# Fitting a nanobody to a basic helical face on a family 2 glycosyltransferase

## The starting interface

The target was a glycosyl transferase family 2 protein from Pseudomonadota, possibly a single domain of it; enzymes of this family transfer sugars from activated donors to acceptors. The binder was a nanobody, a single antibody domain with three variable loops (CDR1 to CDR3), numbered here sequentially along its chain. Both the structures and the effects on binding were computed, not measured: each effect was called from the way a structure prediction model scored the interface.

Target sequence: MANLSLIIITKNEAHNIAKCINSTQGITEEVIVFDSGSTDGTKEICRQLGARVYETDWPGFGPQKNRALQEAAGEWILSLDADEQLSPELKEEIITILNGEHNNAVSYSIPRKSSYCGQFMKHSGWWPDRVVRLFKKSAGKFTDDIVHERVIFSGKLAELKGCIIHNSIVSIEQSIEKMNSYSTSGSMRLTELGVRTSITRAIFKGLWAFFRTYILRLGILDGRMGFILAVANAEGVYYRHVKTWVRQRDQSK

Starting binder sequence: EVQLVESGGGTVQPGGSLRLSCEVSGTSVDYSEVGWDRQAPGKQRELVATIDVFDDIDYADSVKGRFAISRDKDKNTVYLEMNNLKPEDTAVYYCDVLSYPEGSTDGHHSWGQGTQVTVSS

Predicted starting complex, target first:
Amino acid sequence: MANLSLIIITKNEAHNIAKCINSTQGITEEVIVFDSGSTDGTKEICRQLGARVYETDWPGFGPQKNRALQEAAGEWILSLDADEQLSPELKEEIITILNGEHNNAVSYSIPRKSSYCGQFMKHSGWWPDRVVRLFKKSAGKFTDDIVHERVIFSGKLAELKGCIIHNSIVSIEQSIEKMNSYSTSGSMRLTELGVRTSITRAIFKGLWAFFRTYILRLGILDGRMGFILAVANAEGVYYRHVKTWVRQRDQSK
Amino acid sequence: EVQLVESGGGTVQPGGSLRLSCEVSGTSVDYSEVGWDRQAPGKQRELVATIDVFDDIDYADSVKGRFAISRDKDKNTVYLEMNNLKPEDTAVYYCDVLSYPEGSTDGHHSWGQGTQVTVSS
């Protein structure tokens, strides 16, 4: 098996980091963690799990990931966010690649499966979501941009079928908080655009958002949580327009 | 984490058309609020069009009916089709992505380098 290095950058992920590292157990030659100031026990958990922990300042996403990449000695690099983990199926695919069963590929795009309130969404516009997280060290690096990091590589890209698991929204409360935040930001942008709207328009746009998510994006196939998410999206669009109308009414007073 | 590369700008005569493209990496265009801004010489940057995280589309009045924004999740690309261009549409056009870091309620705008659109008679 070729050597695999797991690289992780993190801050304050004590409740996630063990699952992340343990999902790669038995296939990694080393685990490298760059921590930019955790105060919640993250570093200690990483060390207990056998990771090499580097405590650093924060130079931006790209530079931090490249620091971790530079310390990695493996032929293959696996990059995970601290709140992600390998599915068993993905782990088996990576083993196959490390045993040399790849068609000259130097990098792999991997589907990320995100959950909504404990259910992984297979539709509703949440799937597929592909990210490049496995690549040969000799062929790839992260961009040096502070906020625009991605993997740059020379050579063949292939796709894996096993997924990265990501618990995206963990509760209805969090879903409502994000909907409120997003609809507020959206209303500010509509106000900047000078969009005139109405309560009637808010209702129709909300109804359309529901049907797009639930019917056109096949959210109905995600069951009851697909319905709940479609309602959340509808509410978000509704409130985006309601907030816009109220702001514009208040500005004209 | 977010990168944006705009292309497709150029010089056209009044009434002409252009299609701008914005290749996005580091986030999915389906789960981000995306849009186009423009800045004419001597003027402030202004929003032209948006698609929000709920897939709702809106335009500035000055471009409504002439411009069309869209996104293609398979290519992770945002488009702006501009028709019936006027001299006042002359500006640098920027792709605009609003993202939220995990656990944050504060949005963060990312822009590309911009692409020049010139409408001259």

The starting design was modelled across target helices rich in arginine and lysine. Binder CDR2 sat at the center. Its F54 lay among the target's M179, Y182, N233, G236 and V237, while four aspartates faced basic residues: D52 met R240, D55 met R212, D56 met K205 and R240, and D58 met K205 and R240. In binder CDR3, D96 and H109 reached target R189, and Y100 rested on Y182 and S185. In CDR1, D30 paired with target R217, E33 paired with R189, and Y31 lay by G125 and W126. This design was the first parent.

## CDR2 over the basic helices

Swapped into the parent, the CDR2 replacements T50→I and D56→A were predicted to impair binding. T50 had made only slight contact with target R189, L190, L193 and R240. D56 had done more, with salt bridges to K205 and R240 and a hydrogen bond to H241. Alanine has neither charge nor polar side chain, which probably cost those interactions, though the variant's own pose was too uncertain to read. The parent stayed.

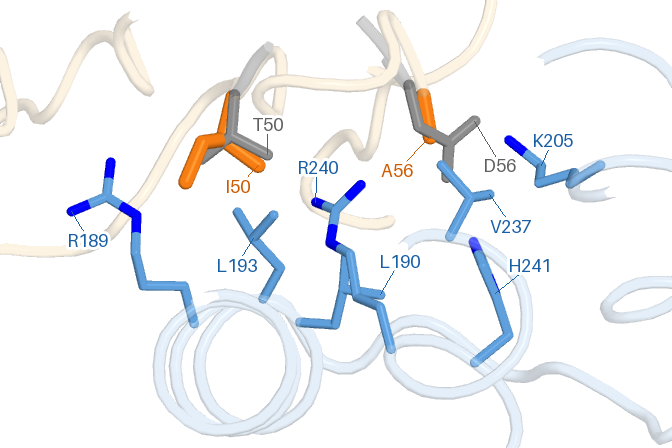
Close-up of D56→A and T50→I, the variant laid onto the earlier design's pose, with old side chains gray, new ones orange and target residues, including K205, R240 and H241, blue. Throughout, dashed lines are the polar contacts of just the one model drawn; the text counts only contacts that most of the models share.

Bearing F54→S and D58→H in CDR2 with D96→Q and H109→D in CDR3, the binder was predicted to bind the target far less strongly. F54 had filled the greasy patch around target Y182 and V237, D58 had paired with K205 and R240, and D96 and H109 had both engaged R189. Serine is small and polar, so it likely left the patch poorly covered. The new contacts could not be read, and the parent was kept.

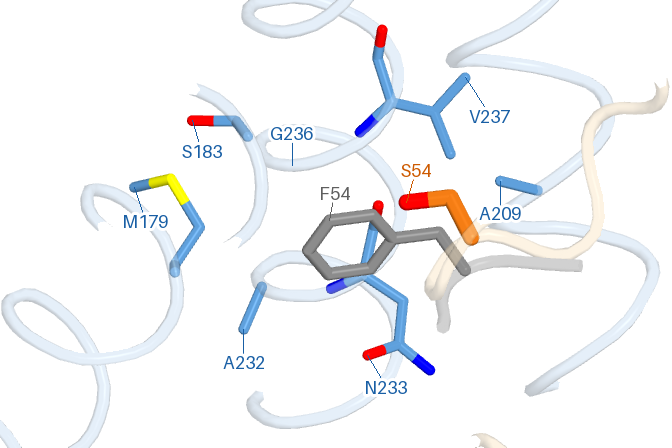
Close-up of F54→S, the variant laid onto the earlier design's pose, near target M179, N233, G236 and V237.

After F54→Y in CDR2 and E102→D in CDR3, the binder was predicted to hold on to the target more tightly than the parent did. Y54 kept all of F54's neighbors, and its backbone gained a hydrogen bond to target R212. Position 102 had no lasting target contact before or after. The whole pose shifted, so the gain cannot be assigned to either replacement, but a second aromatic ring evidently suited the patch in the model. Both were carried forward into a new parent.

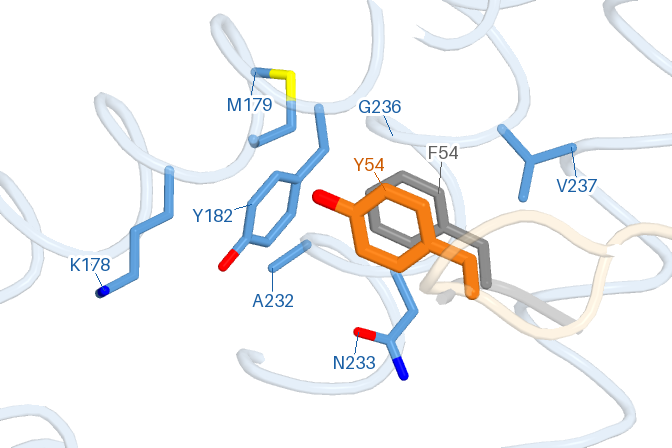
Close-up of F54→Y, near target M179, Y182, N233, G236 and V237.

With D56→W and D58→V in CDR2 and S104→H and H109→R in CDR3 introduced, the predicted verdict for binding was severe impairment. In the parent, D56 still bridged target K205 and R240, D58 now paired with R201 and K205, and H109 bonded to R189; S104 touched nothing consistently. Two acids gave way to uncharged side chains, probably forfeiting attraction to the basic helices. No trustworthy pose showed what replaced it. The parent was unchanged.

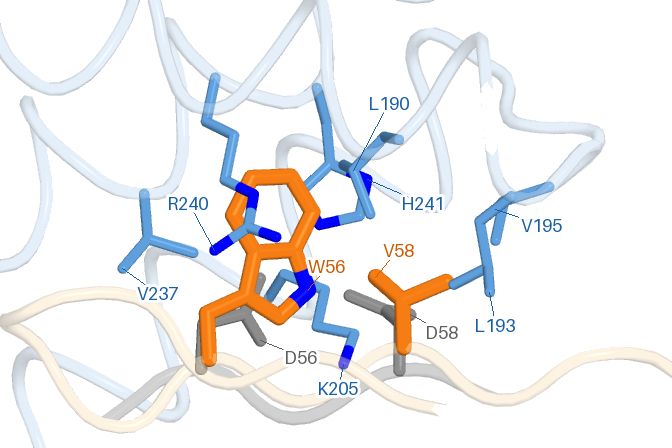
Close-up of D56→W and D58→V, the variant laid onto the earlier design's pose, near target L190, K205, V237 and R240.

It would seem that V53→M and D56→E, both in CDR2, left predicted affinity for the target much lower. V53 had rested on target Y182, and D56 had held its salt bridges to K205 and R240 and its bond to H241. Glutamate preserves the negative charge but is longer, and methionine is bulkier than valine; the added size may have fitted badly. The model did not settle the new contacts, so the parent remained.

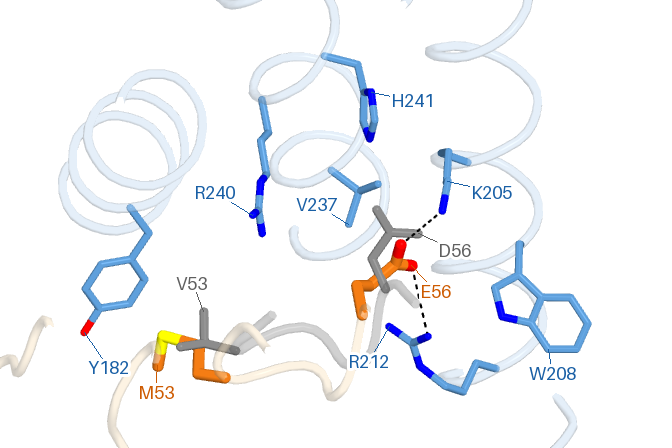
Close-up of D56→E and V53→M, near target Y182, K205, V237, R240 and H241.

## The CDR1 edge and the arms of CDR2

Swapped into the parent, G26→Q and S28→D in CDR1, D52→Q in CDR2 and T105→K in CDR3 were predicted to impair binding. This pose could be read, and it had moved. The backbone bonds of G26 to target D145 and I146 vanished, as did T105's contact with S181. D28 paired with target K65 but came near D81, a like charge. Q52 bonded to R240 and to the backbone of G186, yet, being neutral, probably could not replace D52's salt bridge. E33 also lost its pairing with R189 and R240. The parent stayed.

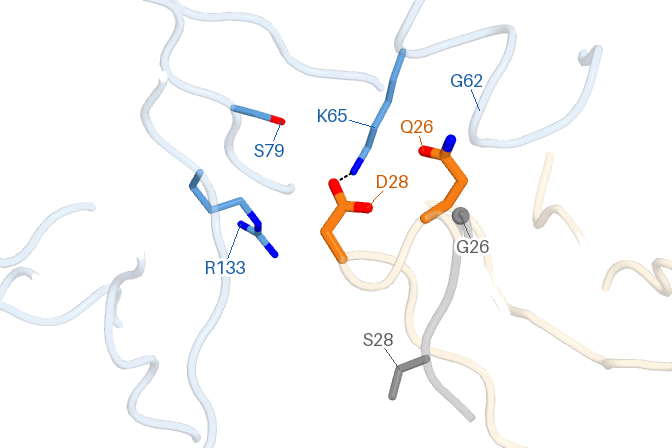
Close-up of S28→D and G26→Q, the old binder laid onto the new pose, near target G62, K65, S79 and R133.

Bearing Y54→F and D58→F in CDR2 with D96→N and Y100→N in CDR3, the binder was predicted to bind the target far less strongly. F54 merely restored the starting residue. D58 had paired with target R201 and K205, D96 with R189, and Y100 had rested on Y182 and S185. The lost negative charges at 58 and 96 are a likely part of the cost, but the pose was unreliable and the shares cannot be separated. The parent held.

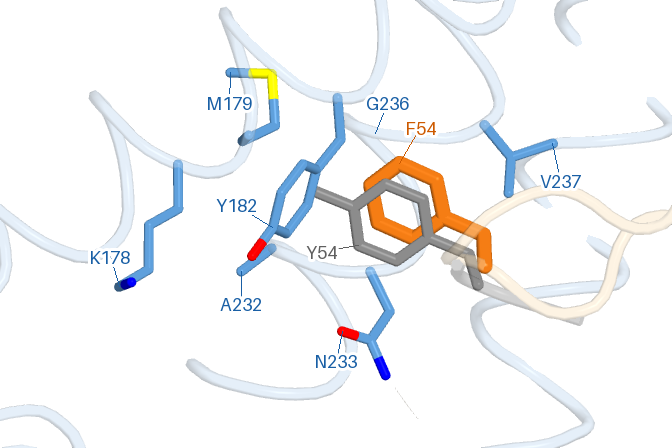
Close-up of Y54→F, the variant laid onto the earlier design's pose, near target M179, Y182, N233, G236 and V237.

After T50→K, D52→F and D56→S in CDR2 and T105→A in CDR3, the binder was predicted to hold on to the target much more loosely than the parent did. T50 had hydrogen-bonded to target R189, D52 and D56 had both bridged R240, and T105 had touched S181. Removing two acids while adding a lysine likely turned attraction toward repulsion at this basic surface. The resulting contacts were unresolved, and the parent was retained.

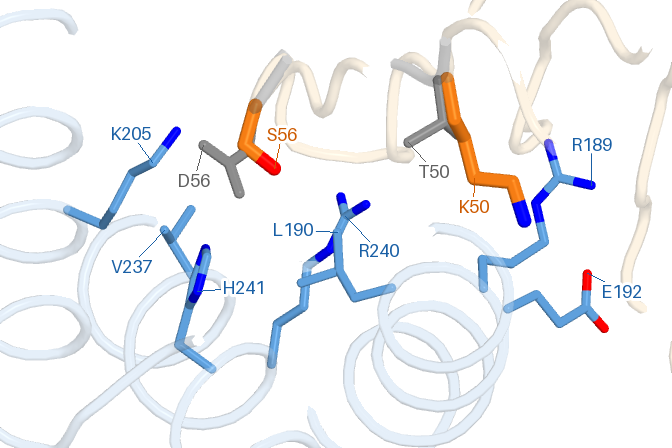
Close-up of D56→S and T50→K, the variant laid onto the earlier design's pose, near target R189, L190, K205, V237 and R240.

With Y31→Q and G35→D in CDR1 and D55→Y and D58→H in CDR2 introduced, the predicted verdict for binding was impairment. D35 gained a salt bridge to target R189, and E33 gained bonds to S185 and the backbone of G186. Against that, Y55 rested on R212 without D55's salt bridge to R217, and H58 touched L190 and V195 without D58's pairing to R201 and K205. Q31 gave up H148. As the pose shifted, I57 also lost its backbone bond to K205. The lost acid pairings probably outweighed the new one. The parent stayed.

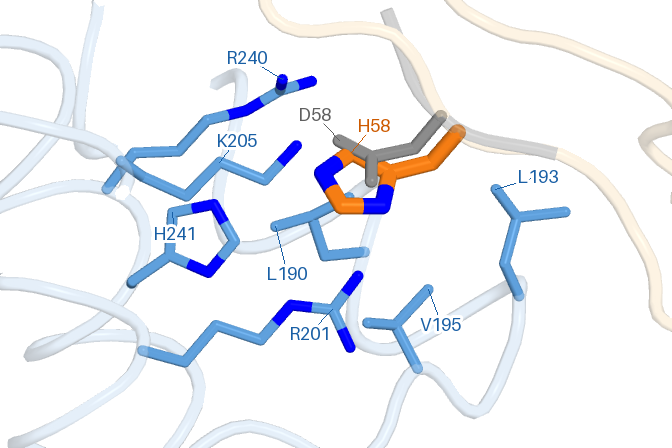
Close-up of D58→H, near target L190, V195, R201, K205 and R240.

## D52 and its surroundings

It would seem that T27→N and G35→T in CDR1, with D52→E and Y59→L in CDR2, left predicted affinity for the target much lower. T27 had lightly touched target D145 and V147, G35 had grazed R189, and Y59 had no dependable contact. D52 was the main contributor, through its salt bridge to R240. Glutamate keeps the charge, so its extra length may have been the trouble there. The pose was too doubtful to confirm this, and the parent remained.

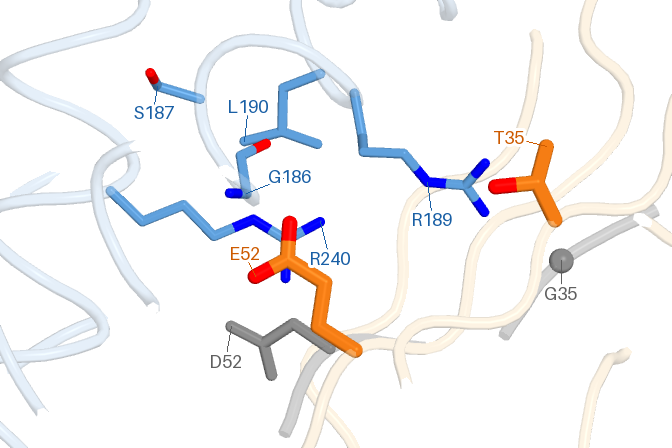
Close-up of D52→E and G35→T, the variant laid onto the earlier design's pose, near target G186, R189, L190 and R240.

Swapped into the parent, S28→N in CDR1 and D52→E, D56→E and Y59→R in CDR2 were predicted to impair binding severely. S28 had rested on target H148, while D52 and D56 had shared R240. Both acids kept their charge, but R59 added a positive one to a binder face that meets many basic residues, which may have hurt. With no dependable new pose, the contacts cannot decide among the four. The parent was kept.

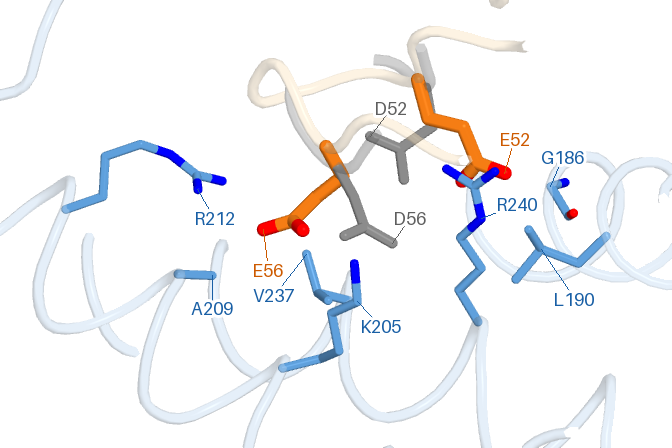
Close-up of D56→E and D52→E, the variant laid onto the earlier design's pose, near target G186, K205, R212, V237 and R240.

Bearing Y31→F in CDR1, D52→V and Y54→K in CDR2 and S104→G in CDR3, the binder was predicted to bind the target far less strongly. Y31 had touched target H148, D52 had bridged R240, and Y54 had covered Y182 and V237. Lysine lacks an aromatic ring and brings charge to a largely greasy patch, a plausible source of loss. The variant's contacts stayed unclear, so the parent carried on.

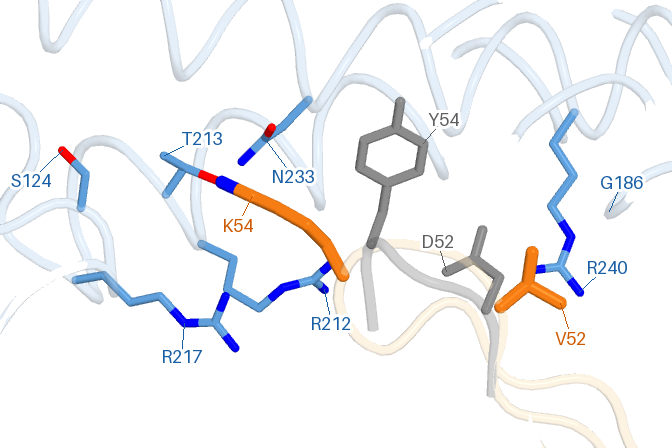
Close-up of Y54→K and D52→V, the variant laid onto the earlier design's pose, near target G186, R212, R217, N233 and R240.

## CDR3 near S181 and the ring of Y54

After S28→D in CDR1 and S104→G, D106→P and G107→S in CDR3, the binder was predicted to hold on to the target more tightly than the parent did. The backbone of G104 formed a hydrogen bond to target S181, while neighboring T105 lost its own contact there. P106 lightly touched S185. D28 no longer rested on H148 as S28 had, and S107 reached nothing lasting. These modest exchanges do not fully explain the gain. All four replacements were carried into the new parent.

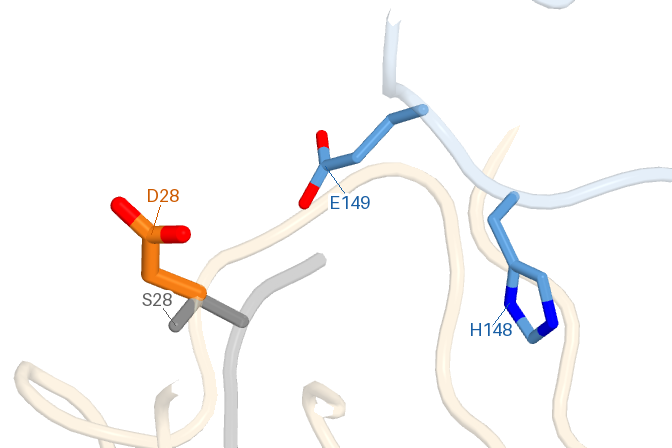
Close-up of S28→D, near target H148 and E149.

With D52→S, Y54→N and D56→E in CDR2 and Y100→K in CDR3 introduced, the predicted verdict for binding was severe impairment. D52 and D56 had bridged target R240, Y54 had covered Y182, N233, G236 and V237, and Y100 had touched Y182 and bonded to S185. Two aromatic rings disappeared together, probably exposing the surface around Y182. The new arrangement could not be trusted, and the parent stayed.

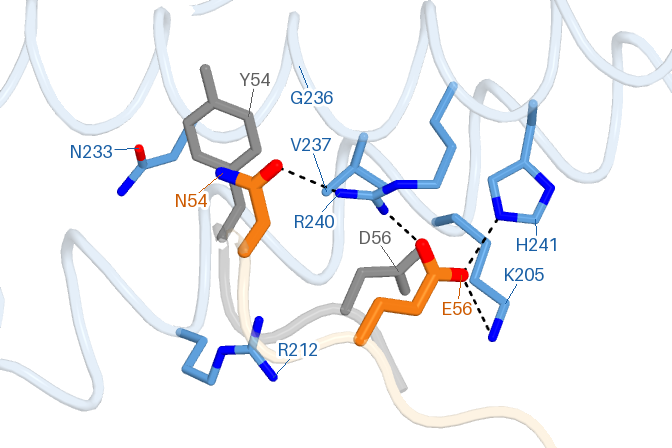
Close-up of D56→E and Y54→N, near target K205, R212, N233, V237 and R240.

## Around R189 and the outer rim

It would seem that Y31→K and E33→L in CDR1, with L98→I and P101→D in CDR3, left predicted affinity for the target higher. E33 gave up salt bridges to target R189 and R240, but L33 lay against S185 and R189. I98 kept L98's contact with R189, and binder D37, in the framework, newly paired with that arginine. The backbone of D102 gained a bond to K178. K31 came near R112, a like charge, and D101 touched nothing lasting. D37's new pairing may have offset the loss of E33. All four replacements were carried forward.

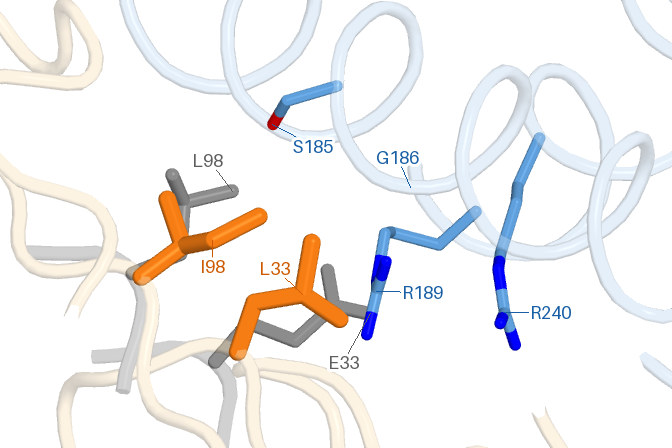
Close-up of E33→L and L98→I, near target S185, G186, R189 and R240.

Swapped into the parent, D28→H in CDR1, D55→Y in CDR2 and D96→W and H109→E in CDR3 were predicted to impair binding. H28 still rested on target H148 but lost D28's hydrogen bond. Y55 and W96 lay on R217 and R189 where aspartates had formed salt bridges. E109 did gain a salt bridge to R189, but D37 lost its own. Contact without charge pairing probably served these arginines less well. The parent was unchanged.

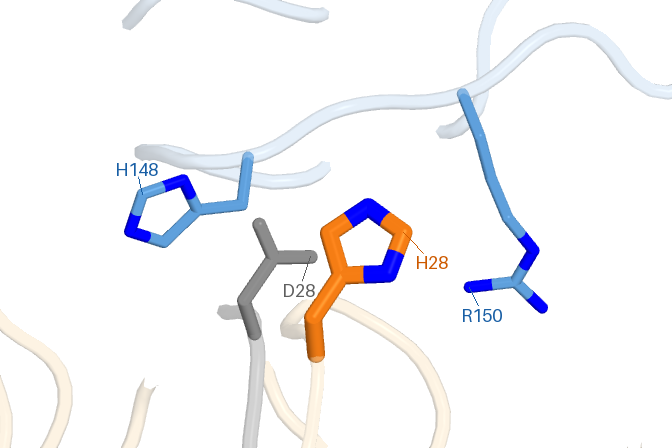
Close-up of D28→H, near target H148 and R150.

The overall best was therefore the parent carrying S28→D, Y31→K, E33→L, F54→Y, L98→I, P101→D, E102→D, S104→G, D106→P and G107→S. It was predicted to bind far better than the starting design, with moderate confidence in its interface.

Final binder sequence: EVQLVESGGGTVQPGGSLRLSCEVSGTDVDKSLVGWDRQAPGKQRELVATIDVYDDIDYADSVKGRFAISRDKDKNTVYLEMNNLKPEDTAVYYCDVISYDDGGTPSHHSWGQGTQVTVSS

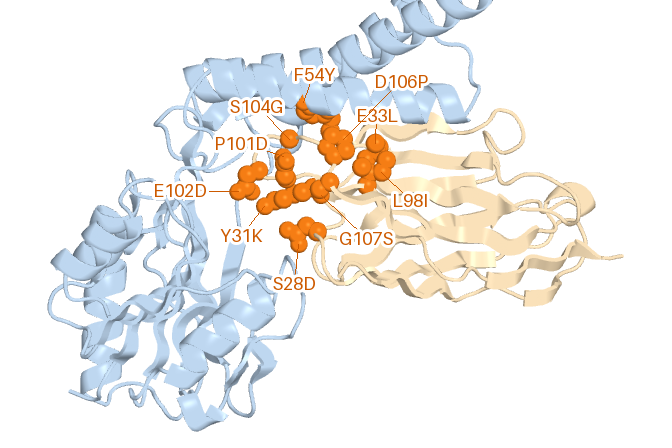
The whole final complex, target pale blue and binder pale orange, with side chains that differ from the start shown as orange spheres.

## What this target asks of a binder

The predictions favor a CDR2 that sets short acids against the target's basic helices: D52 toward R240, D55 toward R217, D56 toward K205 and R240, and D58 toward R201, K205 and R240. No variant that replaced any of them was predicted to improve. Glutamate at 52 or 56 fared no better, so length may matter as well as charge. Every variant combined several replacements, however, so no single position's effect was isolated.

Position 54 favors an aromatic side chain over the patch formed by Y182, N233, G236 and V237. Tyrosine came with a gain; serine, asparagine and lysine came with large losses. The return to phenylalanine also lost, but alongside three other changes. In CDR3, D96 is best kept facing R189 and Y100 kept against Y182 and S185, since no replacement at either came with a gain.

Elsewhere there is more freedom. Position 33 accepted a greasy leucine in place of an acid, and 98 accepted isoleucine. Position 28 is ambiguous: aspartate appeared in one weaker variant and one stronger one. What to avoid, on these predictions, is stripping acids from CDR2, adding positive charge at its center, or trading the rings at 54 and 100 for small or charged side chains.